The binder covers a largely helical surface of its target, the N-terminal TPP-binding domain of a bacterial thiamine pyrophosphate enzyme. Nonpolar side chains make up much of this patch, with charged residues around them. The binder is a 65-residue miniprotein with three helices.

Target sequence: MTASVEAKHPETATPGAAPAASEKQWPDQVYDVLKAAGISHMSYVPDAGHTTLIRRFSADPEVVANVLTTEEEGIAVAAGSWLGGKRSVVLMQSSGVGNCINMLSLPVQARFPLLVLVTMRGEWAEFNPWQVPMGQATEASLKSIGLKVLRAETGPDLVETVAQAALMAFDADQQIAVLIGQRLLGKKKW

Starting binder sequence: MELEIIDYFAVMEQVVEDFNRQEDSPIVKEFQEAVRKVRNSDGKITSEERRAMYKEVFLKFLEEL

This is the structural model for those sequences.
């Protein structure tokens, strides 16, 4: 059985050629950075903020995309991936961080490489009040359990930040969360 | 012995489940002992050695499943 109900599909989709010198959209640039870092596993609970990464990795024949039932399951996948000699990224929304706090003790104590990208809610023009408490608590919660937390508010900053986060996670065996500011997500769909 | 990554997923999911339920589990206890050795090594255990230590624990318990 594959890691998910949906088998990874062979796709003819080609990453678009970079526009001449002008602009590749930052979600595609983040994908390129993660691919260059050797990501072969991507785990997620569906979230509109990660749409481009989910689509691109799910279509990538070199990557196993794992849909999760809860975000803490992604921590197990990341640990298993590392034990198997592979590199993974976990995608979640800020509310999903709340589902992981206790479980994050494991990678921190065992020193498993971990790279999590978190789309932030509850901080910028948020219309869903249930997102606000965890959104406001996300950074503090991650820091308190022992993750290194990086944050980006613009596309270029995010691309650079993700590249550095991948080096810290996989070359230095650190536990890294990159917070993607809601203001960035609201200006452009991911 | 080299295990398939899916076998590591199975073991790690069991470890996570036992951890969340705070059950008295031999695999969790063995894994915690390995973690304690890593933490007490003052960085002398390399990343590759750490991975090998954890794989040895998990391989043992996969053979018992």
């Amino acid at each position: 059985m594959t890691a998910s109900v949906e088998a990874k599909h062979p796709e003819t989709a080609t990453p678009g050629a970079a526009p001449a010198a002008s602009e590749k959209q930052w979600p595609d640039q983040v994908y390129d950075v993660l691919k260059a870092a050797g990501i072969s596993h991507m785990s997620y609970v569906p979230d509109a903020g990660h749409t481009t990464l989910i689509r691109r990795f799910s279509a990538d024949p070199e990557v196993v995309a794992n849909v999760l039932t809860t975000e803490e399951e992604g921590i197990a996948v990341a640990a298993g991936s590392w034990l198997g000699g592979k590199r993974s990224v976990v995608l979640m929304q800020s509310s999903g961080v709340g589902n992981c706090i206790n479980m994050l003790s494991l990678p921190v104590q065992a020193r498993f490489p971990l790279l999590v990208l978190v789309t932030m809610r509850g901080e910028w023009a948020e219309f869903n009040p249930w997102q606000v408490p965890m959104g406001q608590a996300t950074e503090a919660s991650l820091k308190s359990i022992g993750l290194k937390v990086l944050r980006a508010e613009t596309g270029p900053d995010l691309v650079e930040t993700v590249a550095q986060a991948a080096l810290m996670a996989f070359d230095a065996d650190q536990q890294i969360a990159v917070l993607i500011g809601q203001r960035l997500l609201g200006k452009k769909k991911w | 012995m080299e295990l398939e990554i899916i076998d590591y997923f199975a073991v790690m999911e069991q470890v996570v489940e036992d951890f969340n339920r705070q059950e008295d589990s031999p695999i969790v206890k063995e894994f915690q002992e390995a973690v304690r050795k890593v933490r007490n090594s003052d960085g002398k255990i390399t990343s590759e050695e750490r991975r090998a230590m954890y794989k040895e624990v998990f391989l043992k318990f996969l053979e018992e499943l």

Every structure and outcome described here comes from computational prediction, not from measurement. Each step makes substitutions in the parent, the best binder so far, and is judged against it.

Problem: What does Ile5Leu, early in helix 1, do to binding?

Solution: It is predicted to be tolerated, with no gain, so the parent stays. Ile5 rests against target His41, Ser81 and Lys86, while leucine keeps only His41. The lost contacts appear to matter little.

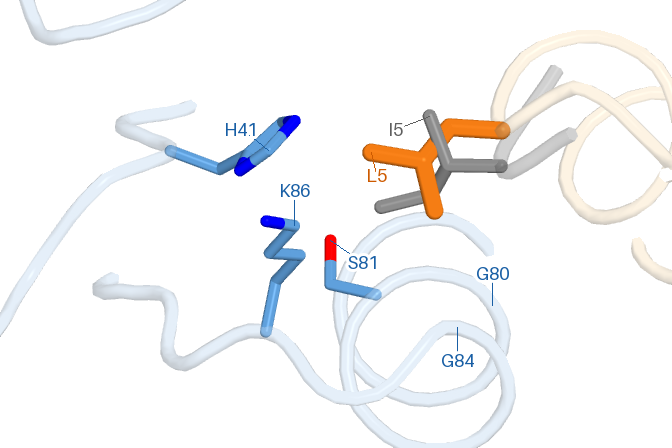
Ile5Leu near target His41, Ser81 and Lys86, with the old side chain gray, the new one orange and target residues blue. Throughout, dashed lines are the polar contacts of just the one model drawn; the text goes by what most predictions agree on, which may be fewer bonds.

Problem: How does the larger, aromatic Ile5Phe compare?

Solution: Predicted affinity is about the same, and Ile5 remains. The ring keeps target His41 and trades Ser81 and Lys86 for Val64. This position seems to accept varied nonpolar shapes without rewarding bulk.

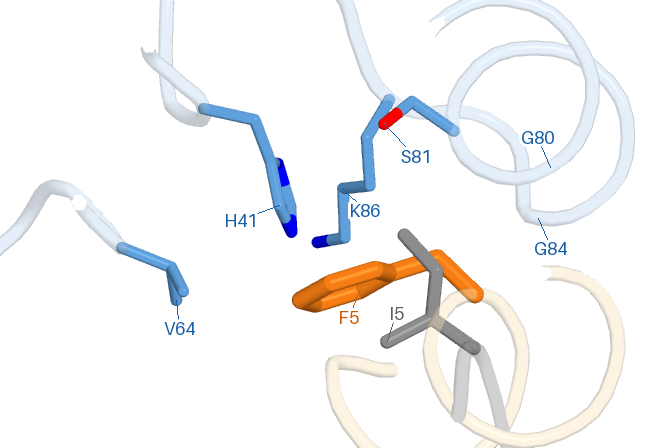
Ile5Phe with target His41, Val64, Ser81 and Lys86.

Problem: What follows from Glu13Thr, midway along helix 1?

Solution: Predicted binding hardly changes, and the substitution is not kept. Glu13 lies near the like charge of target Glu73, whereas threonine is neutral and only grazes target Ala76. Removing the repulsion is apparently not enough by itself.

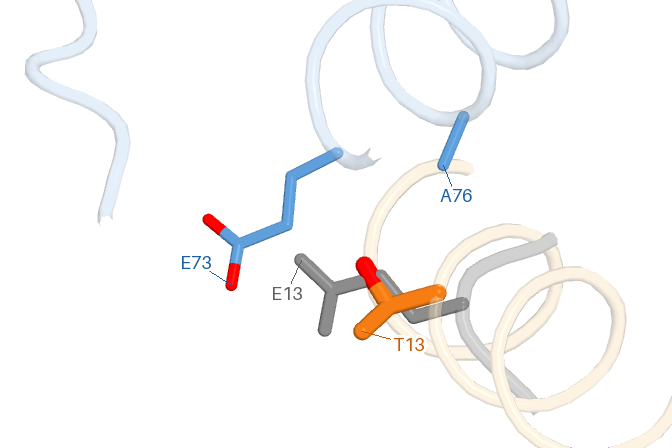
Glu13Thr beside target Glu73 and Ala76.

Problem: What is the effect of Arg51Lys in helix 3?

Solution: Predicted affinity increases greatly, and this design becomes the parent. Both side chains lie against target Trp82 and Leu83 and hydrogen-bond to the Trp82 backbone. Binder Lys55 gains a hydrogen bond to the target Leu83 backbone. The slimmer lysine may fit more easily, but such similar contacts do not explain so large a gain.

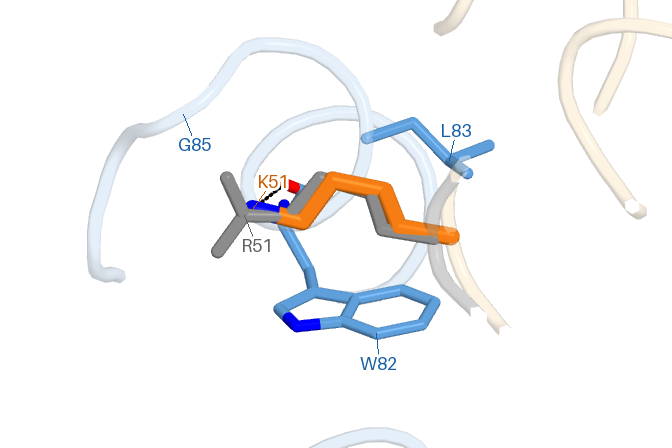
Arg51Lys with target Trp82, Leu83 and Gly85.

Problem: How does the design fare with Arg39Ile in helix 2?

Solution: The substitution is predicted to weaken binding and is dropped. Arg39 hydrogen-bonds to the backbone of target Val108 and touches Gln109 and Arg111, while isoleucine retains only Gln109. Arginine's reach and hydrogen bonding probably outweigh its repulsion from target Arg111.

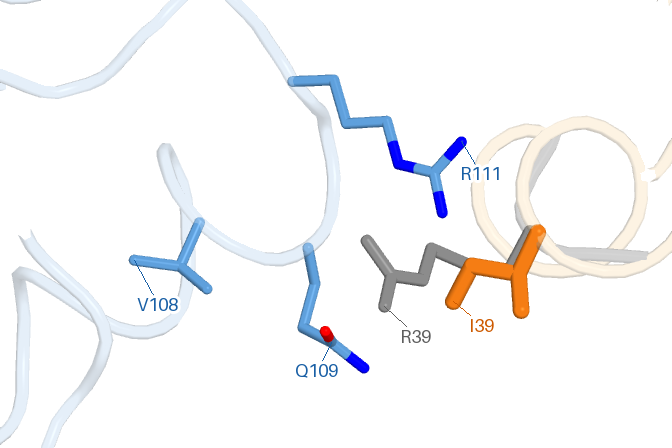
Arg39Ile near target Val108, Gln109 and Arg111.

Problem: What happens when Phe9Ile in helix 1 is combined with Leu62Val in helix 3?

Solution: The pair is predicted to be advantageous, and both are carried forward. Ile9 keeps phenylalanine's contacts with target Val77 and Gly80 but gives up His41 and Ser81. Nearby, binder Met12 shifts from target Leu83 to Leu106. Position 62 has no lasting contact with the target in either form. A smaller residue 9 may let the helix settle better, though neither substitution can be credited alone.

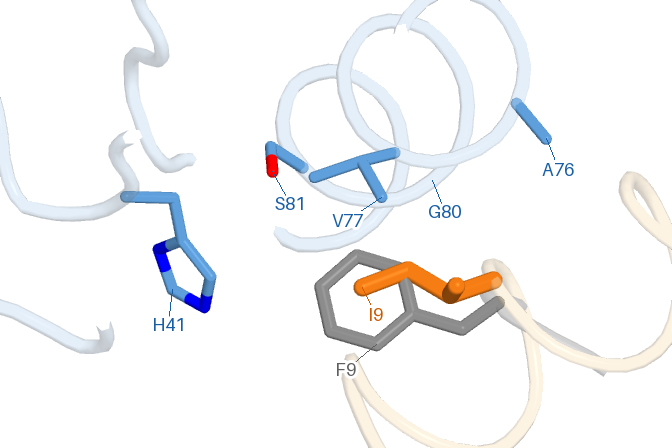
Phe9Ile with target His41, Val77, Gly80 and Ser81.

Problem: What does Asn20Leu, late in helix 1, do?

Solution: Predicted affinity decreases, so Asn20 stays. Its amide hydrogen-bonds to target Glu72, which leucine cannot do. Leucine leans on target Met103 instead, and added packing elsewhere does not appear to compensate for the lost polar partner.

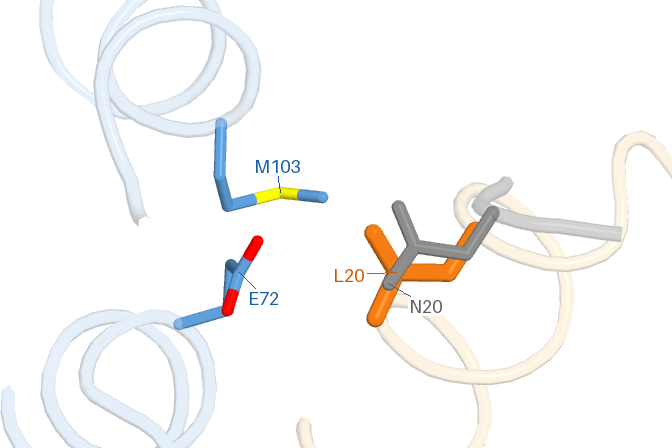
Asn20Leu with target Glu72 and Met103.

Problem: How does Met12Tyr, in the middle of helix 1, affect the design?

Solution: It is predicted to be damaging and is set aside. Met12 fits against target Ala76, Ala79 and Leu106, and tyrosine adds Met103 and Phe112. However, binder Phe19 loses target Met103, binder Ile9 loses Gly80, and binder Asn20 switches from Glu72 to Asn102. The rigid, polar-tipped ring may suit this nonpolar site less well than flexible methionine, unsettling its neighbors.

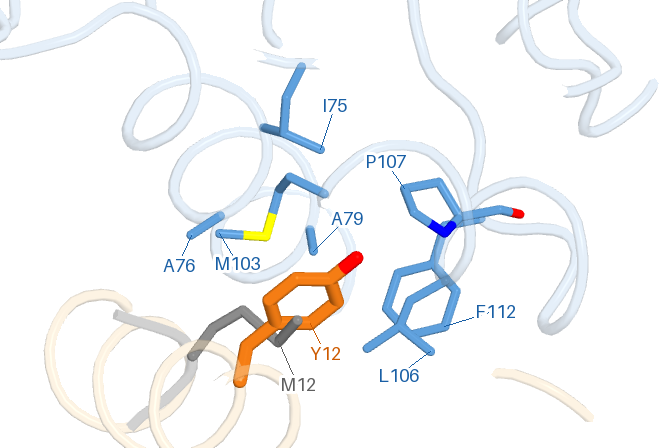
Met12Tyr among target Ala76, Ala79, Met103, Leu106 and Phe112.

Problem: What comes of pairing Asn20Trp in helix 1 with Lys51Val in helix 3?

Solution: Predicted affinity falls sharply, and neither is kept. In the parent, Asn20 bonds to target Glu72 and Lys51 lies along target Trp82 and Leu83. The variant cannot be placed reliably on the target, so its contacts are unknown, and either substitution or both could be responsible.

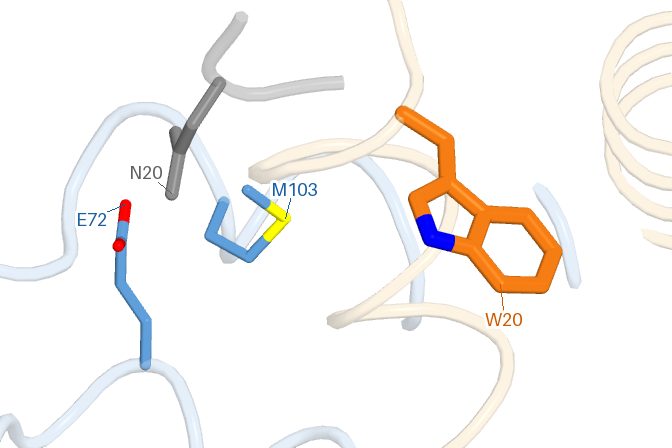
Asn20Trp near target Glu72 and Met103, with the variant laid onto the parent's pose.

Problem: What is the result of Met12Glu in helix 1?

Solution: It is predicted to weaken binding severely, and Met12 remains. Glutamate still touches target Ala76 and Ala79 but loses Leu106. Placing a negative charge in these nonpolar surroundings is probably costly, because it sheds water without finding a partner.

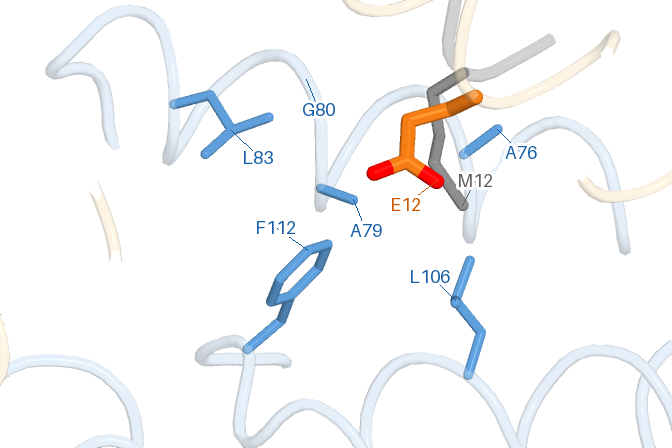
Met12Glu among target Ala76, Ala79, Leu83, Leu106 and Phe112.

Problem: How do Ile5Thr and Glu13Leu, both in helix 1, perform together?

Solution: They are predicted to strengthen binding, and both enter the parent. Thr5 gives up target His41, keeps Lys86, and turns a simple contact with Gly84 into a hydrogen bond to its backbone. Leu13 keeps target Ala76 and also lies against Glu73 without bringing a like charge. The new bond and the broader packing are both plausible causes, and this step cannot separate them.

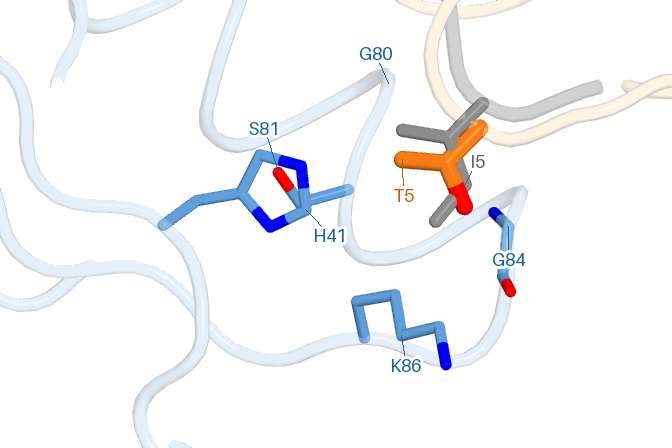
Ile5Thr with target His41, Gly84 and Lys86.

Problem: What does Glu64Ser, near the binder's C-terminus, do?

Solution: Predicted affinity increases, and Ser64 is carried forward. Neither side chain makes a consistent contact with the target, and binder Lys55 loses its hydrogen bond to the target Leu83 backbone. The contacts do not explain this gain.

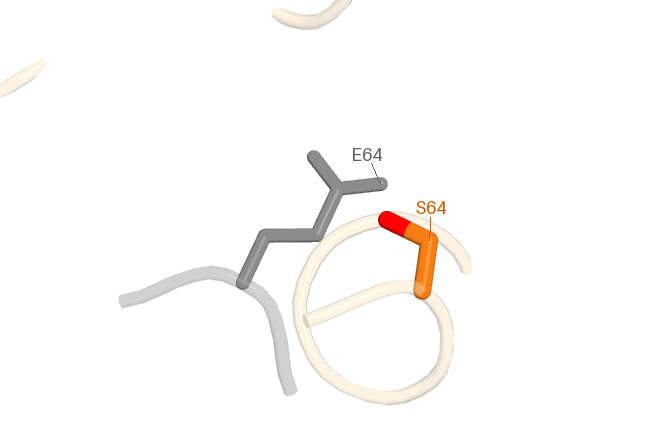
Glu64Ser, with the old binder laid onto the new pose and no target residue close enough to draw.

Problem: How does the design respond to Tyr54Phe in helix 3?

Solution: Binding is predicted to weaken, so Tyr54 stays. Both rings sit against target Trp82, Leu83 and Ala110, but only tyrosine has a hydroxyl to bond with the Ala110 backbone. With the packing preserved, that missing bond is the likely cause.

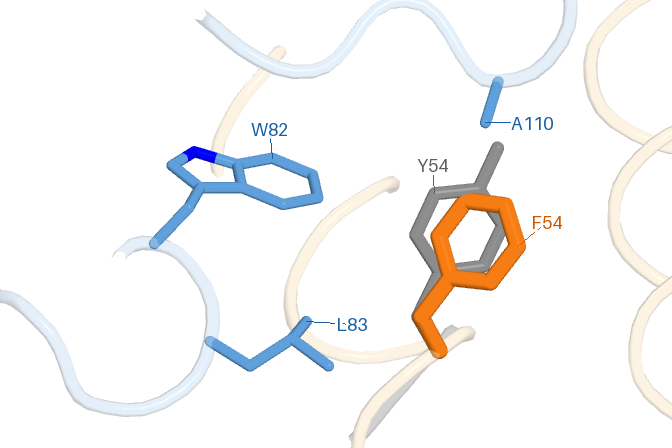
Tyr54Phe against target Trp82, Leu83 and Ala110.

Problem: What happens with Val16Leu in helix 1 plus Lys51Trp in helix 3?

Solution: The combination is predicted to be highly damaging and is discarded. Val16 touches target Met103, and leucine extends to Glu72, Glu73 and Ala76. Trp51 keeps lysine's contacts with target Trp82 and Leu83 and adds hydrogen bonds to their backbones, while binder Tyr54 loses Leu83. The richer contacts do not account for the decline. Crowding is possible, but neither substitution can be singled out.

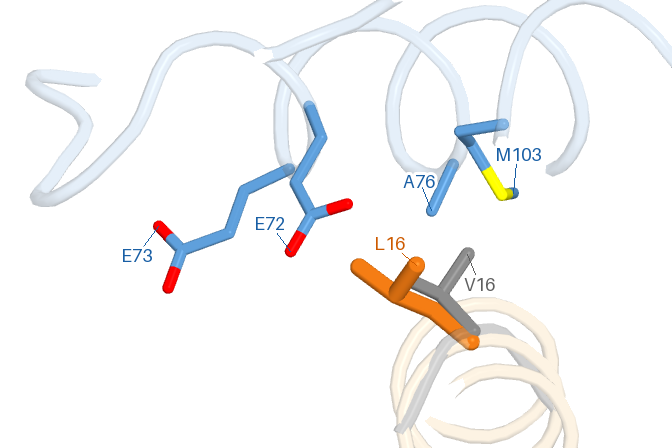
Val16Leu with target Glu72, Glu73, Ala76 and Met103.

Problem: What is the effect of Ala10Arg in helix 1?

Solution: The substitution is predicted to be tolerated without benefit, and the parent is unchanged. Neither residue holds a contact with the target, so the added length and charge probably go into solvent.

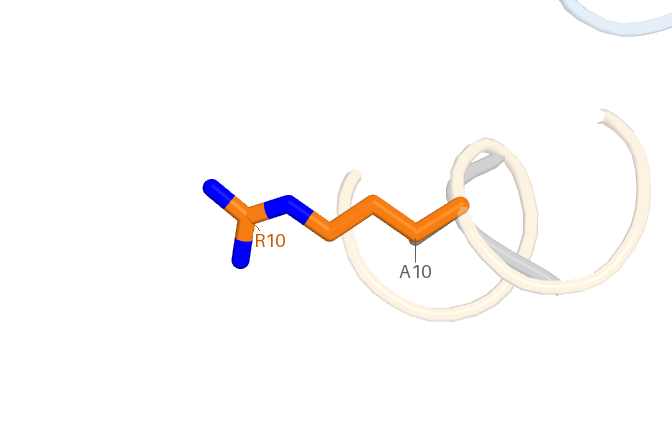
Ala10Arg, with no target residue near enough to draw.

Problem: How does Lys55Arg in helix 3 fare?

Solution: Predicted affinity stays about level, and Lys55 is retained. Both residues rest on target Leu83, and arginine also hydrogen-bonds to its backbone. Since Lys55 loses such a bond in the favorable Glu64Ser step, this interaction seems to count for little.

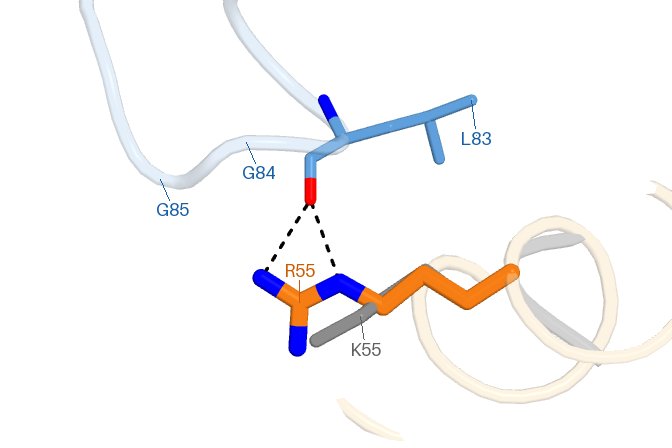
Lys55Arg beside target Leu83, Gly84 and Gly85.

Problem: What does Asn20Leu in helix 1 do in the current parent?

Solution: Predicted affinity decreases again, and Asn20 is kept. Leucine now touches target Glu72 as well as Met103, but cannot replace the hydrogen bond to Glu72. The same result in two parents supports a preference for asparagine's polar amide here.

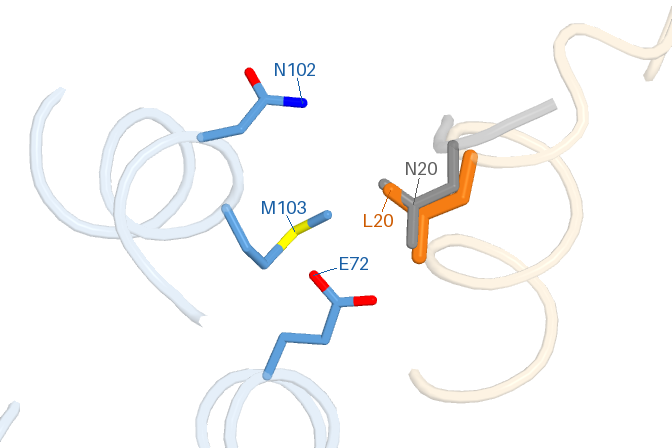
Asn20Leu with target Glu72, Asn102 and Met103.

The best design overall comes from the Glu64Ser step and carries Ile5Thr, Phe9Ile, Glu13Leu, Arg51Lys, Leu62Val and Glu64Ser. Its interface is modelled with confidence, and it is predicted to bind far better than the starting design.

Final binder sequence: MELETIDYIAVMLQVVEDFNRQEDSPIVKEFQEAVRKVRNSDGKITSEERKAMYKEVFLKFVESL

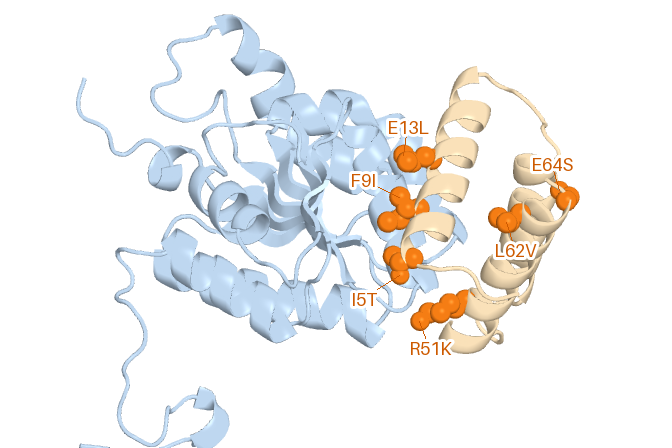
The whole final complex, with the target pale blue, the binder pale orange and the side chains that differ from the start as orange spheres.

For this target, the predictions favor a nonpolar binder face with well-placed polar groups. On helix 1, that means flexible, uncharged Met12 against target Ala76 and Ala79, and Asn20 bonding to target Glu72. Thr5, Ile9 and Leu13 complete this face, though each is favored only as part of a pair. On helix 2, long, polar Arg39 is preferred beside target Gln109. On helix 3, the predictions favor Lys51 over arginine against target Trp82 and Leu83, and Tyr54 with its hydroxyl reaching the target Ala110 backbone.

Other binder contacts persist without being tested: Tyr8 and Phe58 with target Leu83, Phe19 with target Met103, Phe31 with target Leu106, Val35 with target Ala110, and Ser47 and Arg50 with target Asp173. Binder positions 10 and 55 accept arginine, and Ser64 is favored for reasons that remain unclear.

The predictions argue against glutamate or tyrosine at binder position 12, against nonpolar replacements at 20, 39 and 54, and against the pairs Trp20 with Val51 and Leu16 with Trp51. They favor fit and matching chemistry over simply touching more of the target.